# Sequence changes in a three-helix minibinder against a YfiR family protein

## The starting design and how it sits

The target is a YfiR family protein from Curvibacter, and the sequence shown may be only one domain of it.

Target sequence: MPGLPTWAWFRSMLTRLRFKTWPSAIVAMAVLAGAQPAPAQGISEAAAIAPGSQGAPGSRSLALPDLLLGILYYTRWPQHPGALRLCLSDSEADSAALARELDAQGAQAVPPVSTAVLSLRIDRADSLLDCQAIYFGAMPVRGLQPLLLRLNRHPILTLGQGDDFCSYGGKFCLLQAPQGWQIKANLDAITYSGLRINARLLQLTVRPSGSRP

The binder is a 93-residue minibinder built from three helices.

Starting binder sequence: MKKKRKVLNRKIRKTYKSILKSIKRARKRIKKLPKEKRKEFKKRADELEENAKRTFELFKKYAKNEEDLDKFEDKMNELGWALYKLMKEAKSQ

Predicted complex (target, then binder):
Amino acid sequence: MPGLPTWAWFRSMLTRLRFKTWPSAIVAMAVLAGAQPAPAQGISEAAAIAPGSQGAPGSRSLALPDLLLGILYYTRWPQHPGALRLCLSDSEADSAALARELDAQGAQAVPPVSTAVLSLRIDRADSLLDCQAIYFGAMPVRGLQPLLLRLNRHPILTLGQGDDFCSYGGKFCLLQAPQGWQIKANLDAITYSGLRINARLLQLTVRPSGSRP
Amino acid sequence: MKKKRKVLNRKIRKTYKSILKSIKRARKRIKKLPKEKRKEFKKRADELEENAKRTFELFKKYAKNEEDLDKFEDKMNELGWALYKLMKEAKSQ
């Protein structure tokens, strides 16, 4: 699986064009429309431009705020919102500190991310429909199932700690292990909600104990 | 059709300009680093900017629909994430 550096891909493309040229006299004017490649082929080539290897996740584990922002960076909402609202539980001790870090770092995101600390209960579900994402933390998941069911058809990215968070209808379940956070994705729930996840994030969410899904 | 293309191009340019603004902020932070660290971080910023520019030029020329805009946004978001990490690393120096 050799990564194709963007320069190597681009130069390979230019080499093919140079080989097929022709005297520049094939009259560049006849190809003034310039884009001889069909538009679909040009977009396919642009989509193949990889981010630089320096942009790949580091070998070290991410802190939780960075992990949450990274997941949000790699998620697309069908409404294309101009800002992302990440809602946190008012019943989790760490939510205030997490909110401060996320607000400080998320203001620079594109689109920007801000937080709200709310009551994550089924009797407050209507107030949660304004969230683009909800982080449930380590809340006991069994009591969350009615709320997760209510939310799962909406394009709201639900995340929580523990393997069983996905089993009860959560979309991303986060496991803290000695080597850092491990991520599982409930692809059926994600797809059902209309959310789209960048394939590069999905590669990072493979099962931690198996070499193959 | 031409109006949809004009809206598409406008969104592509807006997103690209946001990435360039983020790169500019990262470069300002890099100039504050100890001299021996600047070269590595500058090289990483240069690569991200070149990737952004090449991606923008191709999508500006060839994008024609919402699916293409989605692909462009995915690429810019990946670069945004890479810039976020670069900036955090620079700040921790």

Structures and outcomes alike are computed with a structure prediction model, not measured, so whether any of these designs really binds is unknown.

In the starting model, helices 2 and 3 make most of the interface. From helix 2, the binder's L58, F59 and Y62 rest on a largely nonpolar stretch of the target that includes P39, I43 and A46. From helix 3, W81 sits among the target's L62, G70, Y73 and Y74, and Y84 reaches D66, L69, Y73 and Q105. Charged side chains surround this core: the binder's D70 and D74 pair with the target's R76, and K88 pairs with D66. K75 and K85 form hydrogen bonds to the target's backbone, at A47 and I49 and at G55 respectively. Helix 1 contributes little beyond S18, which lies against V110.

Each variant below is compared with the reference, meaning the best design so far. At the outset, that is the starting design.

## The polar rim of helices 2 and 3

The first variant carries R54W, in helix 2. In the reference, R54 lies along the target's I49, at the edge of the nonpolar stretch. Introduced into the binder, R54W gives a predicted affinity that is severely compromised, and the reference stays as it was. The model no longer places the binder with confidence, so no new contacts can be described. One possible reason is that a bulky, uncharged ring does not suit a place held by a long, charged side chain.

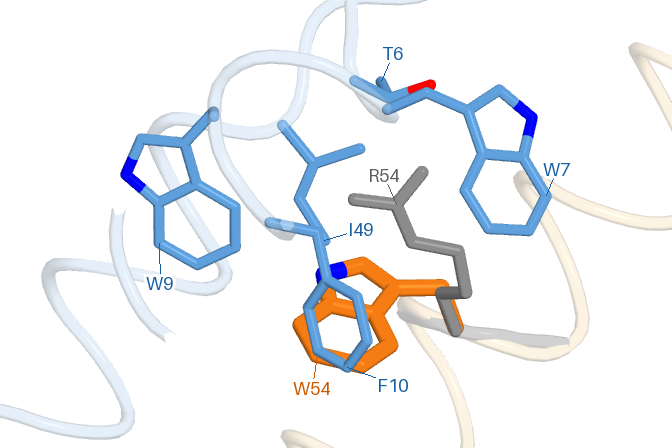
Close-up of R54W laid onto the earlier design's pose, with the old side chain in gray, the new one in orange and the target's T6, W7, W9, F10 and I49 in blue. Here and below, any dashes link polar atoms that lie close in one sampled model; the description keeps to bonds found in a majority of the models.

The next variant carries E78A, in the middle of helix 3. E78 touches the target's P51, Y74 and R200 and hydrogen-bonds to N198. One would expect the E78A variant, compared with the reference, to bind the target more weakly, so E78 is retained. A78 keeps only a marginal contact with Y74, and the binder shifts. New contacts appear elsewhere, among them a hydrogen bond from the binder's E66 to the target's H80, but they do not appear to compensate. The likely reason is that alanine is too small to span these neighbors and has no polar group to offer N198.

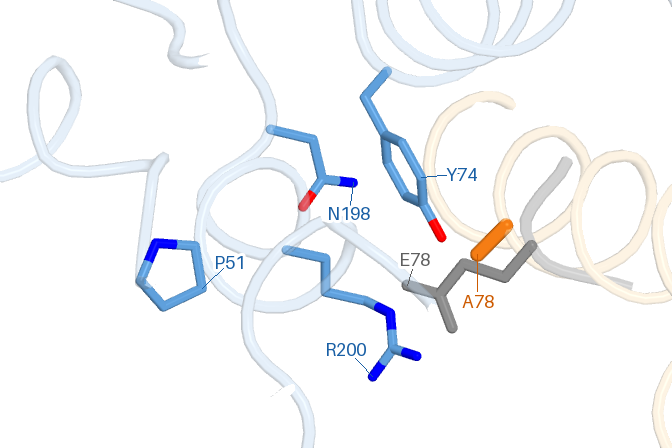
Close-up of E78A with the target's P51, Y74, N198 and R200.

K88Y lies further along helix 3. K88 forms a salt bridge with the target's D66. In silico, K88Y should greatly lower affinity for the target, and the reference is unchanged. No dependable placement of the binder emerges, so the fate of individual contacts is unclear. Tyrosine is neutral and cannot answer the negative charge of D66, which may be part of the cause.

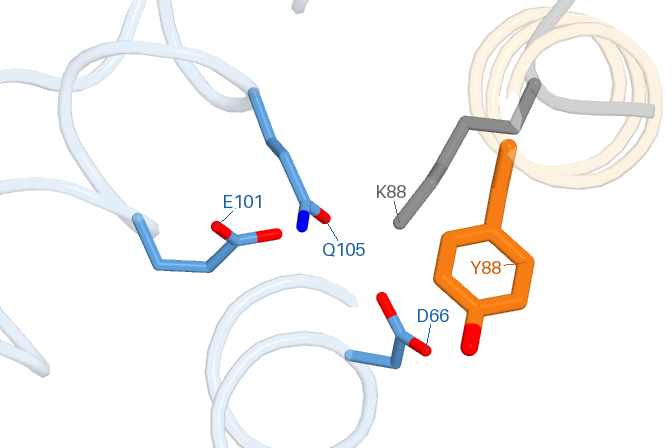
Close-up of K88Y with the target's D66, E101 and Q105.

## Positions facing away from the target

Two mutations come together in the next variant: K11E in helix 1 and F72Y in helix 3. Neither K11 nor F72 has a steady contact with the target. Predicted affinity class for K11E with F72Y: improved. Both mutations are carried forward into a new reference. E11 and Y72 also lack steady target contacts, and the one notable gain is a hydrogen bond from the binder's E66 to the target's H80. The contacts do not explain the improvement, and it cannot be credited to either mutation alone.

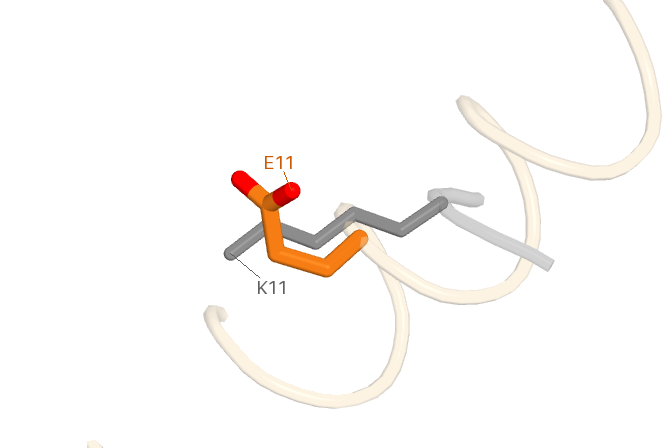
Close-up of K11E, with no target residue close enough to be drawn.

## The start of helix 3

D70E lengthens an acidic side chain near the start of helix 3. D70 lies against the target's R76 and forms a salt bridge with it. Introduced into the binder, D70E gives a predicted affinity that is conserved, and the reference keeps D70. E70 makes the same salt bridge, while E78 gains a contact with the target's R200. The likely reason for so little change is that both side chains carry the same negative charge.

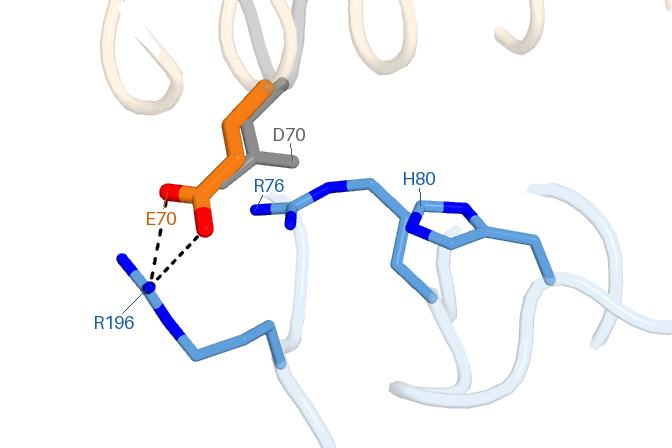
Close-up of D70E with the target's R76, H80 and R196.

D70F replaces the same acid with an aromatic ring, giving up the salt bridge to R76. One would expect the D70F variant, compared with the reference, to bind the target more tightly. D70F is carried forward, and F70 becomes part of the reference. F70 covers the target's R76, P78, H80 and R196. Nearby, the binder's E67 forms a salt bridge with R196, and L69 meets H80. The broad surface of the ring probably makes up for the lost charge pair.

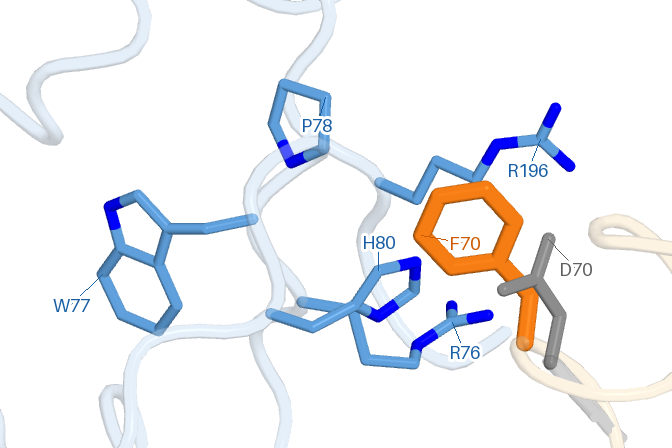
Close-up of D70F with the target's R76, W77, P78, H80 and R196.

The next variant pairs F70M with E78I. F70 makes the four contacts just described. E78 now touches the target's Y74 and R200, with a hydrogen bond to N198 and a salt bridge to R200. In silico, F70M with E78I should greatly lower affinity for the target, and neither mutation is kept. The model gives no trustworthy pose. Isoleucine cannot replace the charge of E78, which may contribute, but the pair does not show how much of the loss belongs to either position.

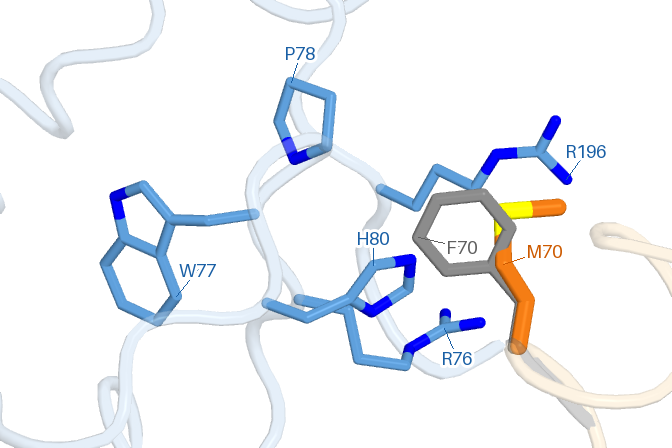
Close-up of F70M laid onto the earlier design's pose, with the target's R76, W77, P78, H80 and R196.

F70L tests a branched, nonpolar side chain in place of the ring that covers R76, P78, H80 and R196. Predicted affinity class for F70L: compromised. F70 stays in the reference. L70 keeps only R76, and the binder shifts. The salt bridge between the binder's E67 and the target's R196 is lost, as is the hydrogen bond from E66 to H80. Leucine is nonpolar but smaller than phenylalanine and not aromatic, so it probably covers too little of this patch.

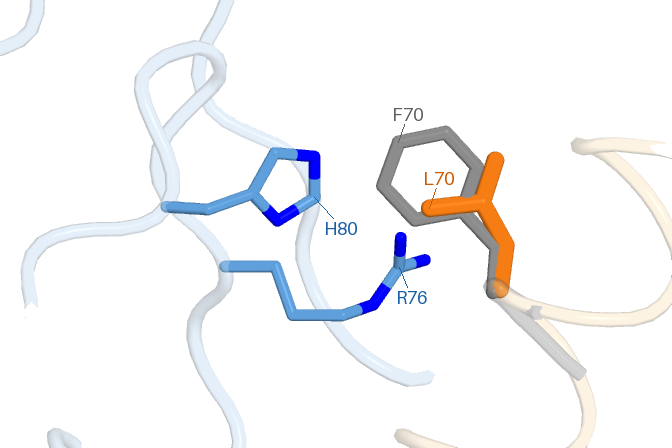
Close-up of F70L, the old binder laid onto the new pose, with the target's R76 and H80.

The next variant returns to helix 1 with E11G. In the reference, E11 only grazes the target's H80. Introduced into the binder, E11G gives a predicted affinity that is compromised, so E11 is kept. G11 has no steady target contact, and the binder shifts. The polar links from E66 to H80 and from E67 to R196 are lost, while the binder's L8 gains a contact with H80. So slight a contact at E11 does not explain the result. The weakening may instead follow from the shifted pose.

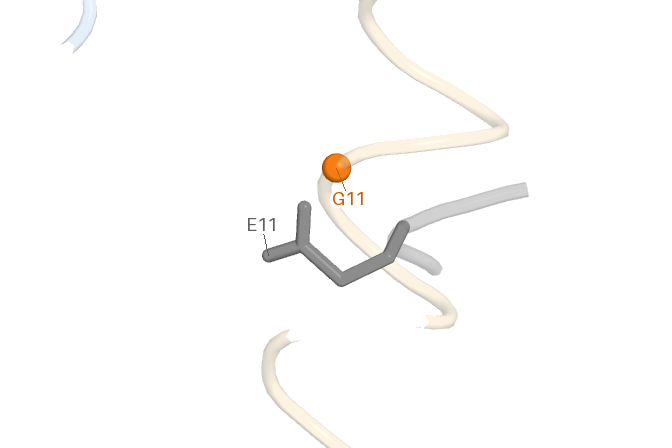
Close-up of E11G, the old binder laid onto the new pose, with no target residue close enough to be drawn.

F70V shortens the side chain at position 70, where the ring spans R76, P78, H80 and R196. One would expect the F70V variant, compared with the reference, to bind the target much more weakly, and F70 remains. V70 makes only a faint contact with R196. The binder's E67 loses its salt bridge to R196, and L69 loses H80. New contacts around the target's A50 and P51 do not appear to offset this. Valine is probably too small to cover the patch.

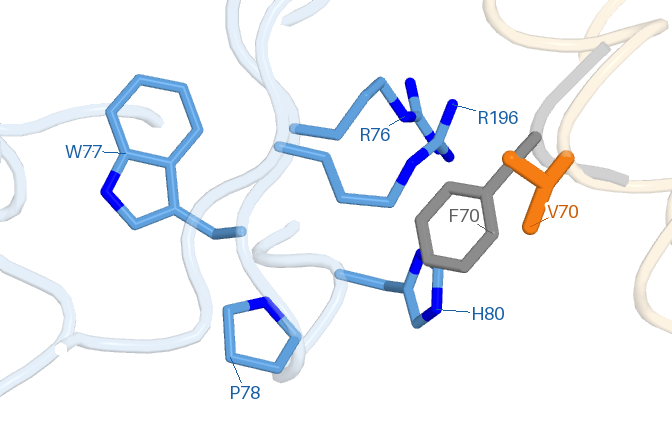
Close-up of F70V with the target's R76, W77, P78, H80 and R196.

F70Q places a polar, uncharged side chain at the same position, replacing the same four ring contacts. In silico, F70Q should greatly lower affinity for the target, and the reference is unchanged. The binder has no reliably predicted position, so its new contacts remain unknown. Glutamine offers neither an aromatic surface nor a charge, which may be why it is a poor substitute.

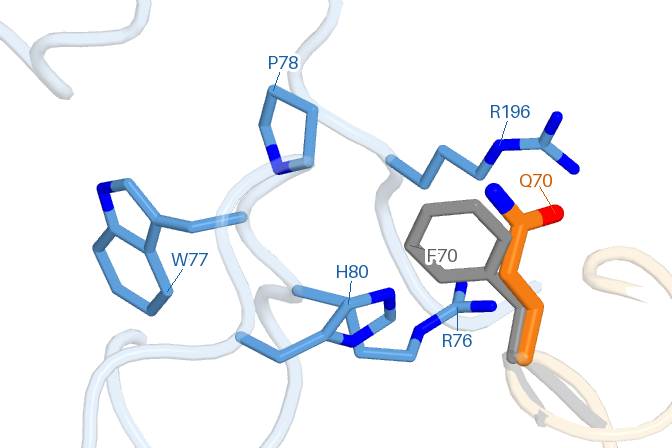
Close-up of F70Q laid onto the earlier design's pose, with the target's R76, W77, P78, H80 and R196.

## The middle of helix 3 and its neighbors

A82H sits one residue after W81. A82 has no steady contact with the target. Predicted affinity class for A82H: improved. The mutation is carried forward, and H82 joins the reference. H82 rests on the target's P51, Q54 and G55 and hydrogen-bonds to the backbone of Q54. The binder shifts, gaining a hydrogen bond from N51 to the backbone of A50 but losing the links from E66 to H80 and from E67 to R196. Histidine is larger than alanine and polar, so it can probably use a loop that alanine leaves untouched.

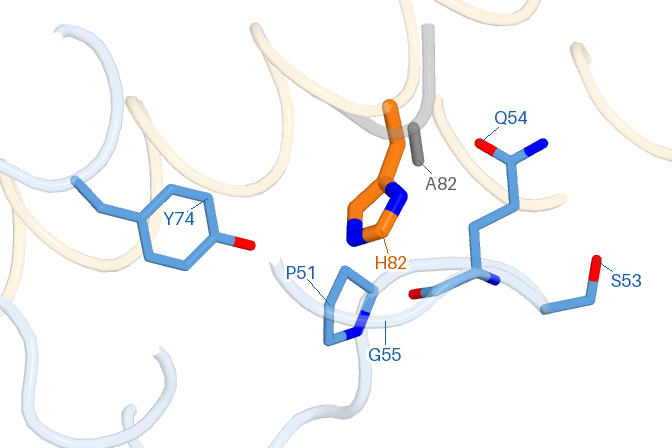
Close-up of A82H with the target's P51, S53, Q54, G55 and Y74.

W81F alters the neighboring aromatic residue. W81 lies against the target's P57, L62, G70, Y73 and Y74 and hydrogen-bonds to the backbone of G55. Introduced into the binder, W81F gives a predicted affinity that is severely compromised, so W81 is kept. F81 still meets G70, Y73 and Y74, and adds L69, but the contacts with P57 and L62 and the hydrogen bond are gone. Phenylalanine has a smaller, entirely nonpolar ring, which probably accounts for much of the loss.

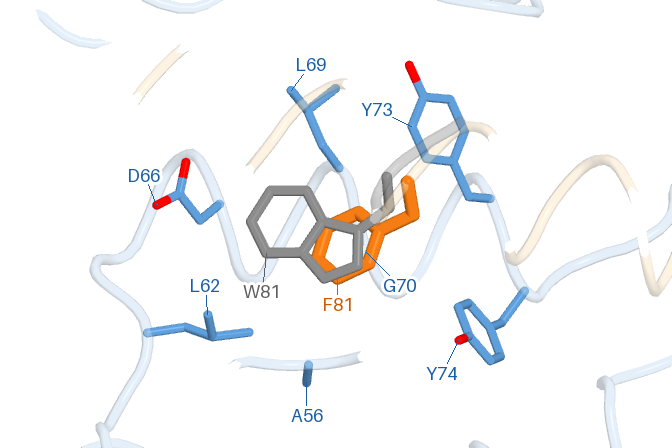
Close-up of W81F with the target's A56, L62, D66, L69, G70, Y73 and Y74.

R54K revisits helix 2. In the current reference, R54 forms a salt bridge with the target's E45. One would expect the R54K variant, compared with the reference, to bind the target just as tightly, and R54 is retained. K54 has only a slight contact with I49, while the binder's K91 gains a hydrogen bond to Q108. Lysine preserves the positive charge near E45, which may be enough here even without the modelled salt bridge.

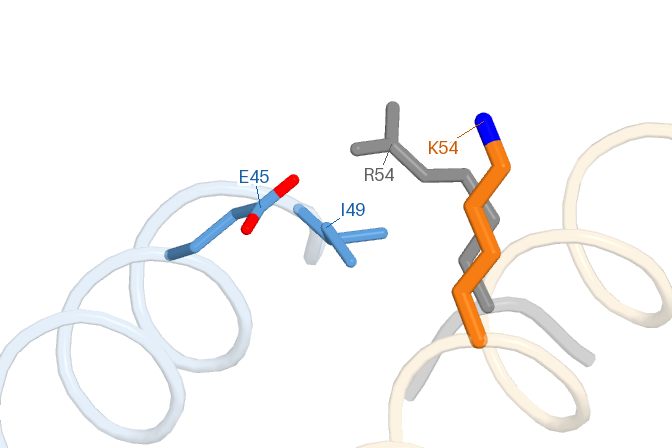
Close-up of R54K with the target's E45 and I49.

E73F changes an acidic residue near the start of helix 3. E73 makes only light contact with the target's R76 and H80. In silico, E73F should greatly lower affinity for the target, and E73 stays. F73 lightly meets H80, and the binder shifts. On helix 2, N51 loses its hydrogen bond to the backbone of A50, L58 loses A46 and F59 loses I43. The mutation removes a negative charge near the positively charged R76, which may matter, though the direct contacts alone do not explain so large a loss.

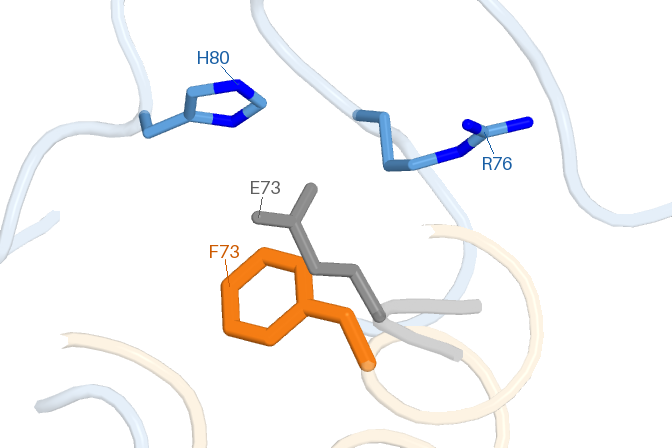
Close-up of E73F with the target's R76 and H80.

The next variant joins F59Y, in helix 2, with H82Y, in helix 3. F59 rests on the target's I43 and A46, while H82 contacts P51, Q54 and G55 and hydrogen-bonds to the backbone of Q54. Predicted affinity class for F59Y with H82Y: compromised. Neither mutation is kept. Y59 retains I43 but not A46, and Y82 makes only weak contact with Q54, Y74 and R200. The binder shifts, and hydrogen bonds from N51 to the backbone of A50 and from K75 to the backbone of I49 disappear. Tyrosine's added polar group may be unwelcome beside A46, but the two mutations cannot be judged separately.

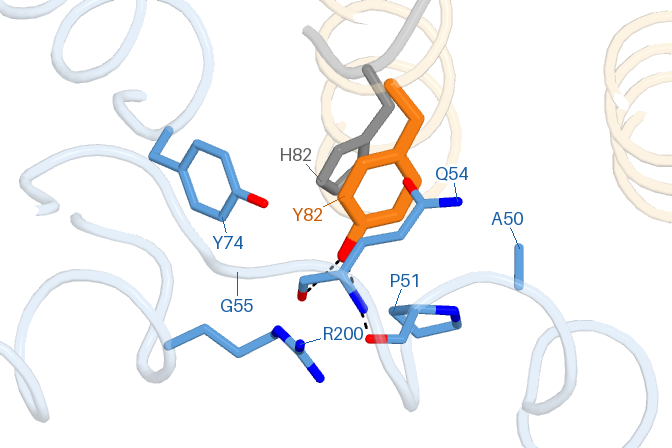
Close-up of H82Y with the target's A50, P51, Q54, G55, Y74 and R200.

## The resulting interface and what the target wants

The best design overall is the A82H variant, which also carries K11E, F72Y and D70F. Its predicted affinity is far better than that of the starting design, and its modelled interface is confident.

Best binder sequence: MKKKRKVLNREIRKTYKSILKSIKRARKRIKKLPKEKRKEFKKRADELEENAKRTFELFKKYAKNEEDLFKYEDKMNELGWHLYKLMKEAKSQ

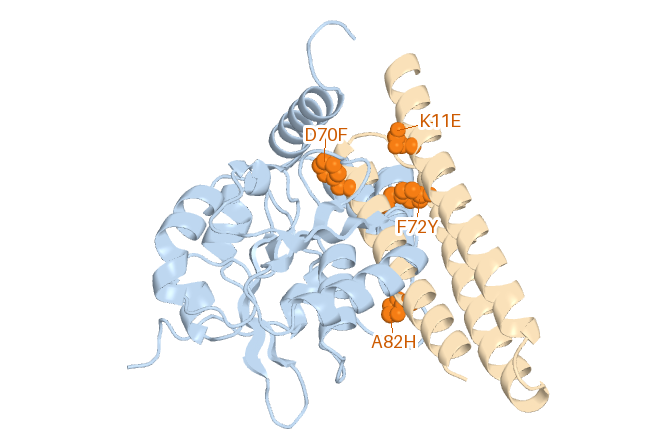
The whole final complex, with the target in pale blue, the binder in pale orange and the side chains that differ from the start as orange spheres.

The predictions favor a binder that lays aromatic and nonpolar side chains along the target's helices and surrounds them with matched polar contacts. At position 81, they favor tryptophan, which fills the site around L62, G70, Y73 and Y74 and reaches the backbone of G55; phenylalanine falls well short. L58, F59 and Y62 cover the nonpolar stretch around I43 and A46, although L58 and Y62 are untested, and F59Y appears only alongside another mutation.

Position 70 favors phenylalanine. Aspartate and glutamate perform alike there, while leucine, valine and glutamine all fall behind the ring. Its modelled contacts narrow to R76 in the best design, so the wider patch it first covered is not essential to the final pose. Position 82 favors histidine over alanine, with contacts along the loop at P51, Q54 and G55. Tyrosine there remains unresolved because it was tried only together with F59Y.

Charge should match the target. A positive side chain suits position 54, near E45, where arginine and lysine are predicted to be equivalent and tryptophan is not tolerated. Lysine suits position 88, opposite D66. An acid suits position 78, near N198 and R200: alanine weakens the prediction, and isoleucine fails in a pair. E73 is also best left acidic, though its contacts are slight.

What the predictions advise against is trimming the large aromatic side chains, replacing charged residues at the rim with neutral ones where they meet an opposite charge, and assuming that positions without contacts are silent. K11E and F72Y help as a pair for no visible reason, and E11G later weakens the predicted binding.